Interviewer: What is the target?

Designer: The nucleoid-structuring protein H-NS from Burkholderiaceae, of a family that binds and organizes bacterial DNA. The binder is an antibody Fv. All structures and outcomes here are computed, not measured: each verdict is a model's estimate of the interface.

Interviewer: The target sequence is: MATYLELKAQAAALAQQAEEARLAELENIITKMREQISEYGITPDQLFGRRRASAPSKRAPLPPKYRDPKTGATWSGRGKAPGWIAGKKRERFLITDSE

The starting antibody is: VH: QVQLTESGPGLVAPSQSLSITCTVSGFSLTKHAVHWVRQPPGKGLEWLVVITKLGSKDYNSALKSRLSISKDNSKSQVFLKMNSLQTDDTAMYYCARLWYEVYWGQGTTLTVSS VL: DIELTQSPATLSVTPGDSVSLSCRASQSVDTDLHWYQQKSHESPRLLIKYASRSVSGIPSRFSGSGSGTDFTLSINSVETEDFGMYFCQQDHTDPWTFGGGTKLEIK

Predicted structure:
């Protein structure tokens, strides 16, 4: 009979495997979505809906170029640099398809 | 599966040059930086150099005059060269991804001895 | 360069004990401090990232705390597979640096 600790370790291992599988599948899913968005010219408003009706946006927000891996925050690279990237080599924060 | 594998000469004489290759699989060198780190026997880890996804390079300042790094994205290989080897360059040499998700190679031993 | 000073150099404990390992930085690294385990003849293994954030596949008995210059790795109820070397590493300021390590060994 497996001990409590052995069963707990097995559950943690399975949870880890599931998270790894989820992350691997997520990249492919996002790639397919980006292809469809580009193919059909889907706008962010069409995809996510308007947040409110008070003032229509003149234009979509600039696409993210950099990401802080610590917080998940993003920055377009335009305007004043956020604190997490200011004074640092920006290239290491550059978003790529597989990050 | 992400893997990094170092291969090098094992034994070299003082004053000669080291060349070590890191072969990667499971990811593209155009999307992830690769670092080199060494560990002398019985001692701690010393960061050496990074080559970024766009090919930019940054070096340990104490070793910069002796180090060079390059890569071939199509072969999935990163190349480390260190000149003017001395006996205190004897160490295990690792290549690694150290940003976001962390992966280390198994390391390759360099011995610098007459 | 930012120096990371780990203490104690060696920590002798009995399995089941709870322990704390210290890492002090010579200047602030904010929370950009990471903890690694290295067993004999193995590559380093990431345990804790960003001072306190858990890593998938790492047992919950490992936890981290601190910010700025003082950081702690805690192991609640040490198990026999936990013996080995522990290193802190910072990626706040170039060049990236590692601490000298703490050896966790059986008493």
């Amino acid at each position: 009979m497996a001990t409590y600790l052995e069963l707990k370790a097995q559950a943690a291992a399975l949870a880890q495997q599931a998270e790894e599988a989820r992350l691997a599948e997520l990249e492919n899913i996002i790639t397919k979505m980006r292809e469809q968005i580009s193919e059909y010219g889907i706008t962010p408003d069409q995809l996510f809906g308007r947040r409110r009706a008070s003032a229509p946006s003149k234009r979509a927000p600039l696409p993210p170029k950099y990401r802080d891996p610590k917080t998940g925050a993003t920055w377009s690279g335009r305007g004043k640099a956020p604190g997490w990237i200011a004074g640092k080599k920006r290239e290491r924060f550059l978003i790529t398809d597989s990050e | 599966q992400v893997q990094l594998t170092e291969s090098g000469p094992g034994l070299v004489a003082p004053s000669q040059s080291l060349s070590i290759t890191c072969t990667v699989s499971g990811f593209s060198l155009t999307k992830h930086a690769v670092h080199w780190v060494r560990q002398p026997p019985g001692k701690g880890l010393e960061w050496l150099v990074v080559i970024t996804k766009l090919g930019s390079k940054d070096y340990n300042s104490a070793l910069k005059s002796r180090l060079s790094i390059s890569k071939d994205n199509s072969k999935s290989q990163v190349f480390l060269k260190m000149n003017s080897l001395q006996t205190d360059d004897t160490a295990m040499y690792y290549c690694a991804r150290l940003w976001y998700e962390v992966y280390w190679g198994q390391g390759t031993t360099l011995t610098v001895s007459s | 360069d930012i120096e990371l000073t780990q203490s104690p150099a060696t920590l002798s404990v009995t399995p089941g004990d709870s322990v704390s390992l210290s890492c002090r930085a010579s200047q602030s690294v904010d929370t950009d401090l990471h903890w690694y385990q290295q067993k004999s003849h193995e590559s380093p293994r990431l345990l804790i990232k960003y001072a306190s954030r858990s890593v998938s596949g790492i047992p919950s008995r490992f936890s981290g705390s601190g910010s700025g210059t003082d950081f702690t790795l805690s192991i609640n109820s040490v198990e026999t597979e936990d013996f080995g070397m522990y290193f802190c590493q910072q990626d706040h300021t170039d060049p990236w640096t590692f601490g000298g390590g703490t050896k966790l060994e059986i008493k």

Where is the site?

Designer: It takes in Arg67 on a strand, helical Glu91 and Arg92, and loop residues Pro69, Lys70, Lys88, Lys89, Leu94 and Thr96. Target residues go unprefixed, while H: and L: mark the heavy and light chains, each numbered sequentially. The parent is the best design so far.

Interviewer: The first trial pairs H:Lys31Leu with L:Asp30Pro. The lysine rests against Thr96, and the aspartate grazes Lys70. Where is the variant predicted to stand?

Designer: Behind the parent, with no reliable binding pose. Proline may strain the light chain's first loop, but either swap could be responsible.

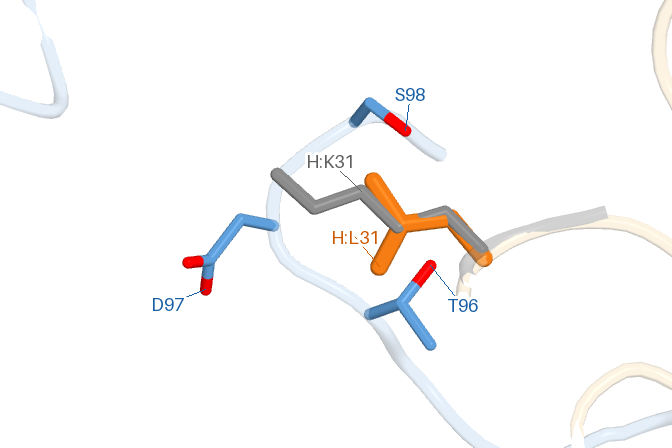
H:Lys31Leu overlaid on the parent's pose near Thr96, with the old side chain gray, the new one orange and target residues blue. The close-ups each come from a single predicted structure, whose polar contacts are dashed; the discussion ignores those that don't recur across predictions.

Interviewer: Next, H:Lys31Tyr with H:Asp58Ala. The lysine lies on Thr96, and the aspartate forms a salt bridge with Lys89. Would this mature predicted affinity?

Designer: No, it erodes it, and the model cannot settle on a complex. Alanine probably offers little in place of the salt bridge, though the bulky tyrosine may also matter.

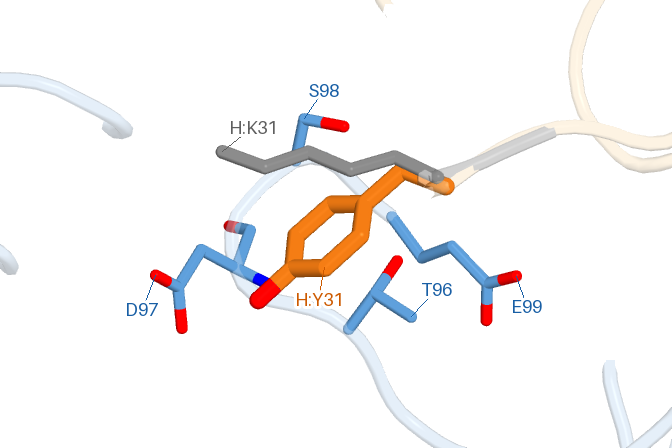
H:Lys31Tyr overlaid on the parent's pose, near Thr96 and Asp97.

Interviewer: Take H:Thr52Val with H:Leu54Arg. The threonine hydrogen-bonds to Glu91. The leucine lies against Glu91 and Leu94, its backbone bonding to Glu91. An upgrade?

Designer: No, a predicted downgrade, with uncertain placement. Valine lacks the hydroxyl, and arginine may be a poor neighbour for nonpolar Leu94.

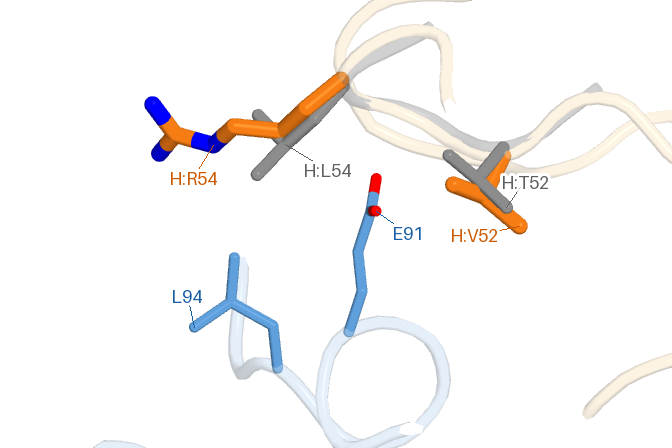
H:Thr52Val and H:Leu54Arg overlaid on the parent's pose, with Glu91 and Leu94.

Interviewer: Now L:Asp30Pro with L:Tyr50Leu. The aspartate skims Lys70, while the tyrosine lies across Pro69 and Lys70. Is predicted affinity enhanced?

Designer: No, diminished, and no dependable pose emerges. Flat aromatic rings sit well on proline, so leucine may be a poor substitute, but the other swap clouds that reading.

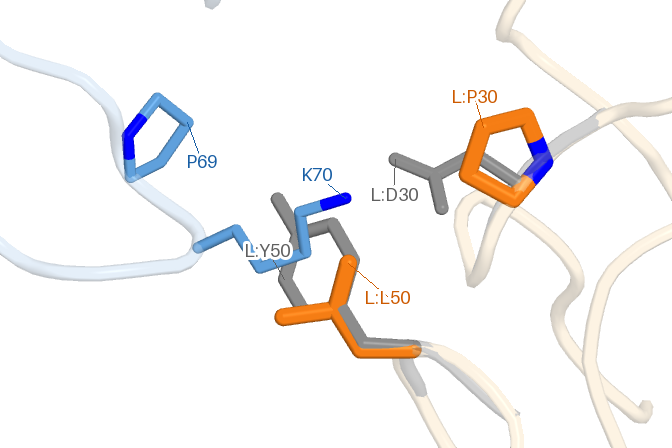
L:Asp30Pro and L:Tyr50Leu overlaid on the parent's pose, with Pro69 and Lys70.

Interviewer: In H:Ser56Ala with L:Asp91Glu, the serine hydrogen-bonds to Glu91, and the aspartate's backbone to Arg92. Where does this land?

Designer: Behind the parent in the prediction, without a trustworthy pose. Alanine cannot donate serine's side-chain hydrogen bond, and the longer glutamate might crowd its neighbours.

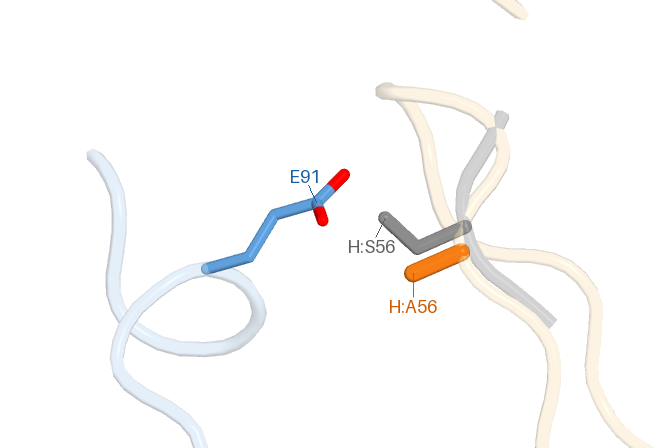
H:Ser56Ala overlaid on the parent's pose, beside Glu91.

Interviewer: Consider H:Thr52Leu with H:Lys53Gln. The threonine bonds to Glu91, and the lysine touches Thr96 and bonds to Leu94's backbone. Is that expected to mature affinity?

Designer: Yes, predicted affinity matures, and this becomes the parent. H:Leu52 nestles against Lys89, Glu91 and Arg92. The backbones of H:Gln53 and H:Gly55 now bond to Glu91, and that of H:Lys57 to Lys89. Lys89 loses its salt bridges as H:Asp58 turns to Arg92. The second heavy-chain loop seems to seat more snugly, though neither swap can claim sole credit.

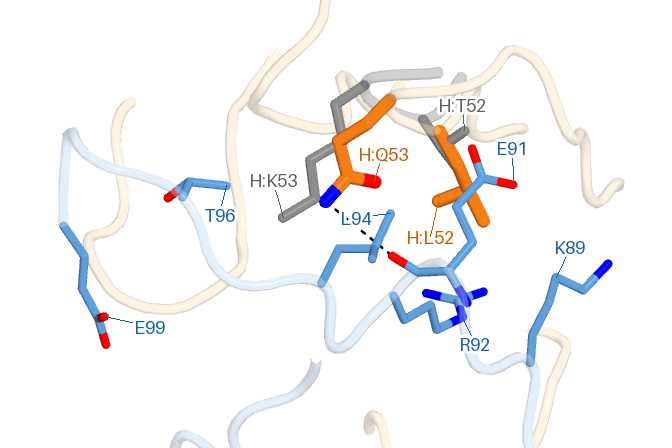
H:Thr52Leu and H:Lys53Gln, with Lys89, Glu91, Arg92, Leu94 and Thr96.

Interviewer: Then H:Asp58Ile with L:Asp32Asn. These aspartates form salt bridges with Arg92 and Lys70, respectively. Is it an upgrade?

Designer: Yes, a predicted upgrade, and both swaps carry forward. H:Ile58 leans on Lys89 and Arg92, and L:Asn32 touches and hydrogen-bonds to Lys70, although H:Leu52 and H:Lys57 let go of Lys89. Lysine and arginine have long hydrocarbon stems, and covering them may be worth more than an exposed salt bridge.

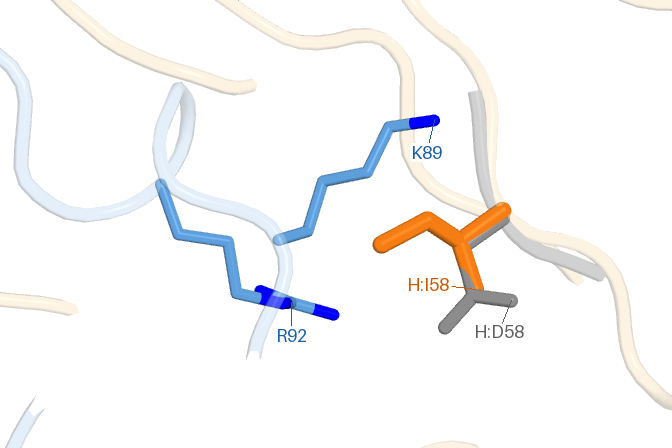
H:Asp58Ile with Lys89 and Arg92, the earlier binder overlaid on the new pose.

Interviewer: What about L:His92Asn with L:Trp96Tyr? The histidine's backbone bonds to Lys88, and the tryptophan presses on Arg92. Is computed affinity enhanced?

Designer: No, diminished. L:Asn92 bonds to Lys88 and L:Asp91 gains a salt bridge with Arg92, but the tyrosine hardly reaches Arg92. H:Trp99 also slips off Pro69 and Phe93. The lost packing may outweigh the polar gains.

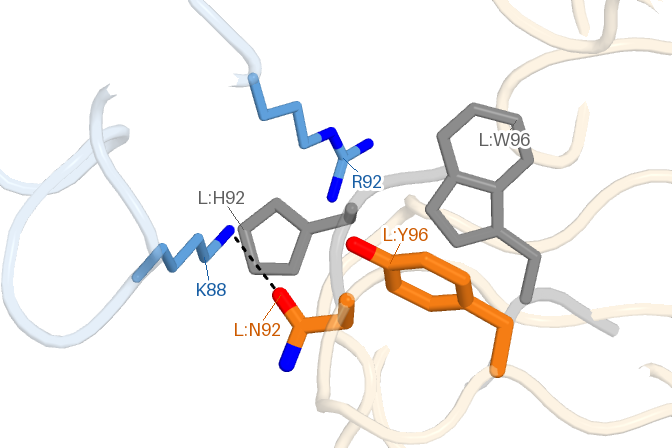
L:His92Asn and L:Trp96Tyr, with Lys88 and Arg92.

Interviewer: Next come H:Leu54Glu and H:Ser56Asp. Both old residues hydrogen-bond to Glu91, and the leucine also touches Leu94. Where does the variant stand?

Designer: Far behind the parent in predicted binding, with no credible pose. The new acids probably repel Glu91, and the nonpolar partner for Leu94 is gone.

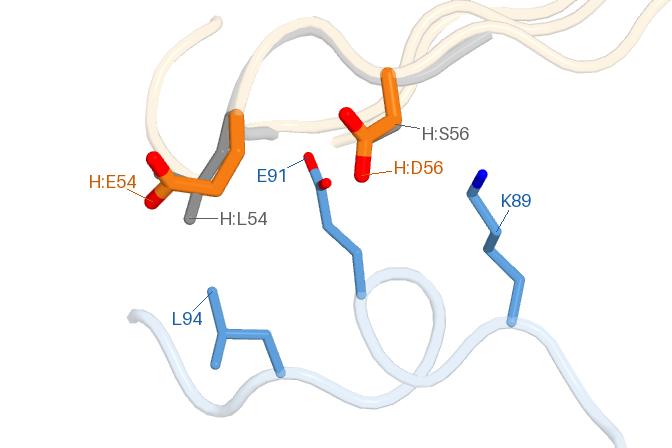
H:Leu54Glu and H:Ser56Asp overlaid on the parent's pose, with Lys89, Glu91 and Leu94.

Interviewer: And L:Asp30Asn with L:Tyr50Phe? The aspartate brushes Lys70, and the tyrosine covers Pro69 and Lys70. Would predicted affinity mature?

Designer: No, it erodes. Both new residues keep those contacts, while L:Asn32 stops packing against Lys70 and H:Leu52 regains Lys89. These small shifts don't clearly explain the decline.

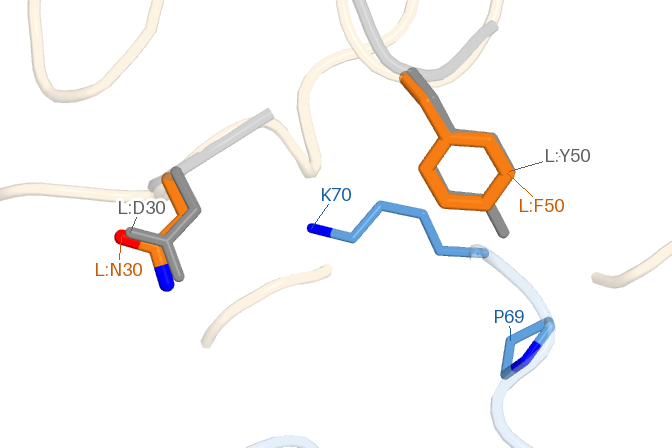
L:Asp30Asn and L:Tyr50Phe, with Pro69 and Lys70.

Interviewer: Take H:Leu54Arg with L:Thr31Tyr. The leucine sits against Glu91 and Leu94, and the threonine hydrogen-bonds to Lys70. An upgrade?

Designer: No, a large predicted downgrade, leaving the pose in doubt. Arginine may again suit Leu94 poorly, and tyrosine may be too long to reproduce threonine's bond.

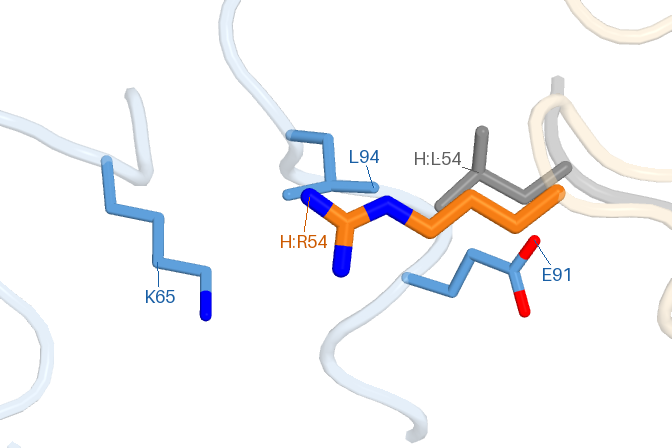
H:Leu54Arg, with Lys65, Glu91 and Leu94.

Interviewer: Now H:Leu54Phe, at that same contact with Glu91 and Leu94, plus L:His92Trp, where the backbone bonds to Lys88. Is modelled affinity enhanced?

Designer: No, sharply diminished, and the model finds no convincing arrangement. Phenylalanine is nonpolar too, so leucine's shape may matter, unless the bulky tryptophan is to blame.

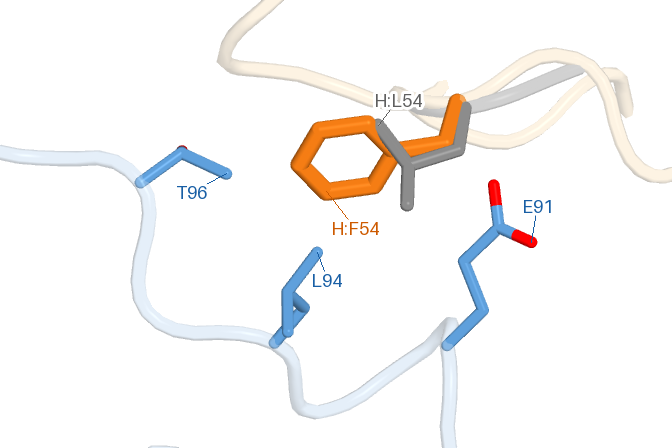
H:Leu54Phe overlaid on the parent's pose, with Glu91, Leu94 and Thr96.

Interviewer: Then H:Trp99Gln with L:Pro95Val. The tryptophan spans Pro69, Arg92 and Phe93, while the proline has no lasting target contact. Where does that stand?

Designer: Ahead in predicted binding, so it becomes the parent. H:Gln99 keeps only Pro69, and L:Val95 makes no regular contact. The backbones of L:Asp91 and L:Thr93 now bond to Arg92 and H:Leu52 reaches Lys89, while L:Trp96 and L:Asn32 lose their packing. Shedding a bulky ring or a rigid proline may let the third light-chain loop settle around Arg92.

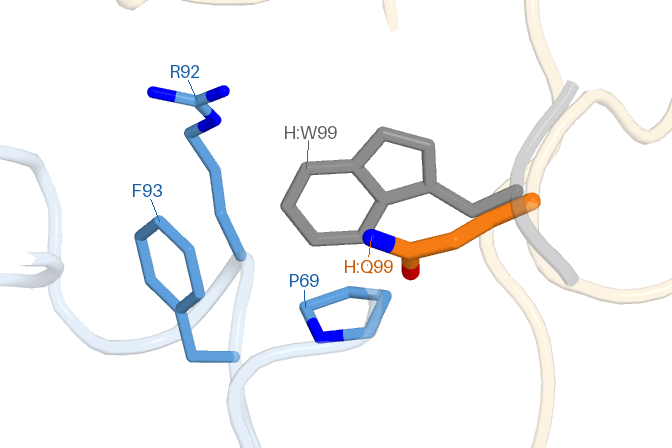
H:Trp99Gln, with Pro69, Arg92 and Phe93.

Interviewer: Consider L:Tyr50Thr with L:Arg53Gln. The tyrosine rests on Pro69 and Lys70, and the arginine bonds to Lys70's backbone. Does predicted affinity mature?

Designer: No, it erodes. Threonine keeps Lys70 but misses Pro69, and glutamine only grazes Lys70. Both are probably too short to replace the old contacts.

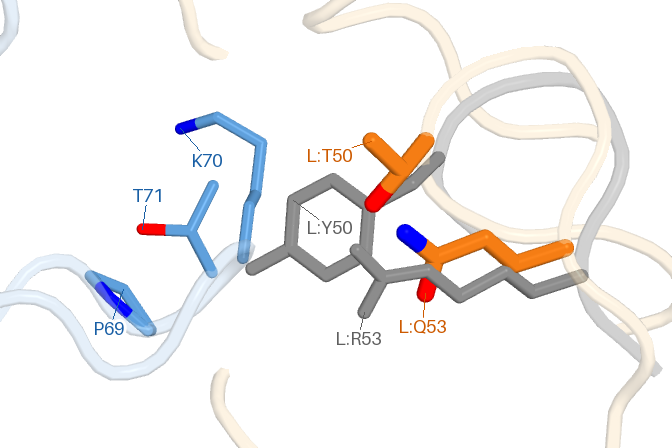
L:Tyr50Thr and L:Arg53Gln, with Pro69, Lys70 and Thr71.

Interviewer: How about H:Thr30Asn with H:Lys57Trp? The old residues only skim Thr96 and Lys89, respectively. An upgrade?

Designer: More of a sidegrade in the prediction, so the parent stays. The asparagine remains marginal. The tryptophan touches and hydrogen-bonds to Gln16, outside the main site, and its backbone bonds to Lys89. Extra contacts at the rim apparently add little.

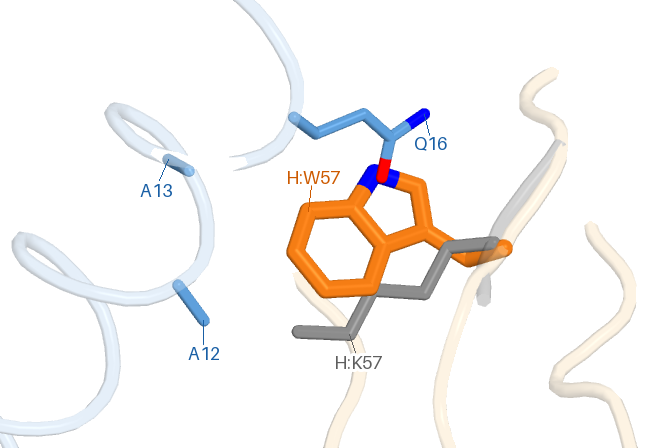
H:Lys57Trp with Ala12, Ala13 and Gln16, the parent overlaid on the new pose.

Interviewer: Next, L:Tyr50Gln with L:Thr93Gln. The tyrosine covers Pro69 and Lys70, and the threonine's backbone bonds to Arg92. Is expected affinity enhanced?

Designer: No, diminished. L:Gln93 keeps the backbone bond, but L:Gln50 touches only Lys70. H:Gln99 also leaves Pro69, and L:Asn32 loses its bond to Lys70. The ring likely helps hold this patch together.

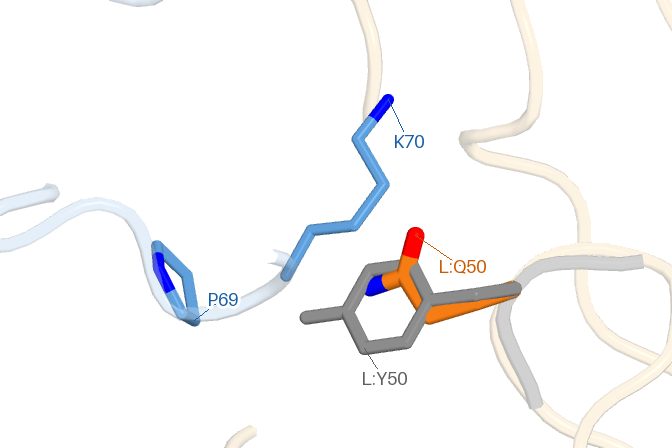
L:Tyr50Gln, with Pro69 and Lys70.

Interviewer: Take H:Lys31Thr with H:Leu52Lys. The lysine touches Thr96 and bonds to it through its backbone. The leucine sits against Lys89, Glu91 and Arg92. Where does this fall?

Designer: Far behind the parent in the prediction, with no secure pose. A positive charge between Lys89 and Arg92 is probably unwelcome, though the threonine may contribute.

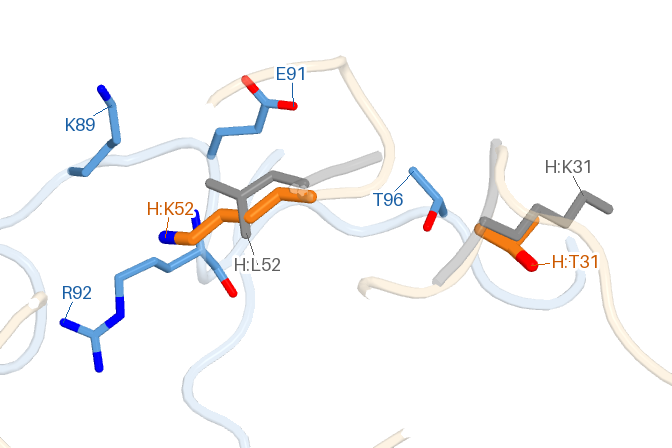
H:Lys31Thr and H:Leu52Lys overlaid on the parent's pose, with Lys89, Glu91, Arg92 and Thr96.

Interviewer: And H:Leu52Ser with H:Gln53Glu? The leucine makes those same contacts, while the glutamine touches Thr96 and its backbone bonds to Glu91. Would predicted affinity mature?

Designer: No, it erodes badly, and the placement is unresolved. Serine likely leaves a gap, and glutamate brings negative charge near Glu91.

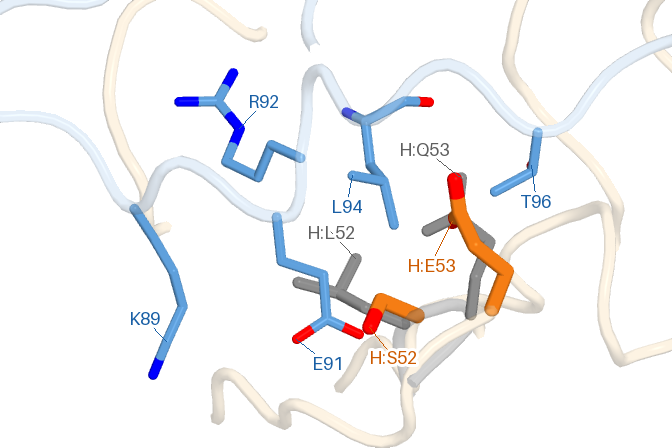
H:Leu52Ser and H:Gln53Glu overlaid on the parent's pose, with Lys89, Glu91, Arg92 and Thr96.

Interviewer: Which design comes out best?

Designer: The one carrying H:Thr52Leu, H:Lys53Gln, H:Asp58Ile, H:Trp99Gln, L:Asp32Asn and L:Pro95Val. Its predicted binding is far better than the start's, though the modelled interface is only moderately certain.

Its sequence is: VH: QVQLTESGPGLVAPSQSLSITCTVSGFSLTKHAVHWVRQPPGKGLEWLVVILQLGSKIYNSALKSRLSISKDNSKSQVFLKMNSLQTDDTAMYYCARLQYEVYWGQGTTLTVSS VL: DIELTQSPATLSVTPGDSVSLSCRASQSVDTNLHWYQQKSHESPRLLIKYASRSVSGIPSRFSGSGSGTDFTLSINSVETEDFGMYFCQQDHTDVWTFGGGTKLEIK

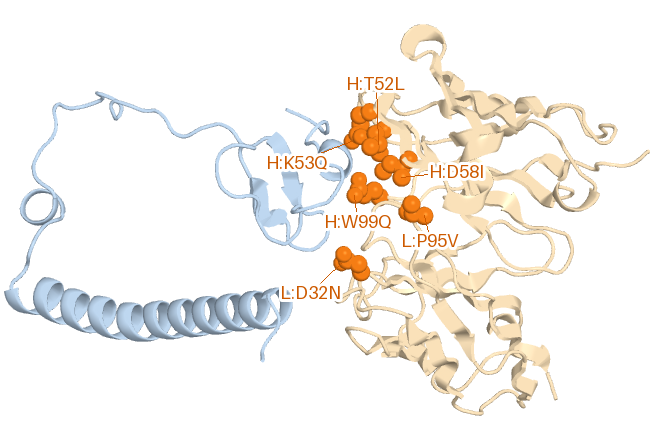
The final complex, target pale blue and binder pale orange, with side chains that differ from the start as orange spheres.

Interviewer: So what does this target want from a binder?

Designer: Since the swaps come in pairs, single-position lessons are inferences. The predictions favor sizeable aliphatic side chains, H:Leu52 and H:Ile58, against Lys89 and Arg92, with H:Leu54 on Leu94. Glu91 takes hydrogen bonds from H:Ser56 and the backbone of H:Gln53 through H:Gly55, while H:Lys31 meets Thr96.

Pro69 favors the rings of L:Tyr50 and H:Tyr100, with H:Gln99 alongside. Lys70 takes hydrogen bonds from small polar L:Thr31 and L:Asn32, and from long L:Arg53. The third light-chain loop offers backbone bonds to Lys88 and Arg92, plus a salt bridge from L:Asp94 to Arg92.

The predictions argue against adding acids near Glu91, putting a charged or small residue at H:Leu52, and replacing H:Lys31, H:Leu54 or L:Tyr50. Although the site is rich in positive charge, they favor close packing and well-placed hydrogen bonds over simply keeping as many salt bridges as possible.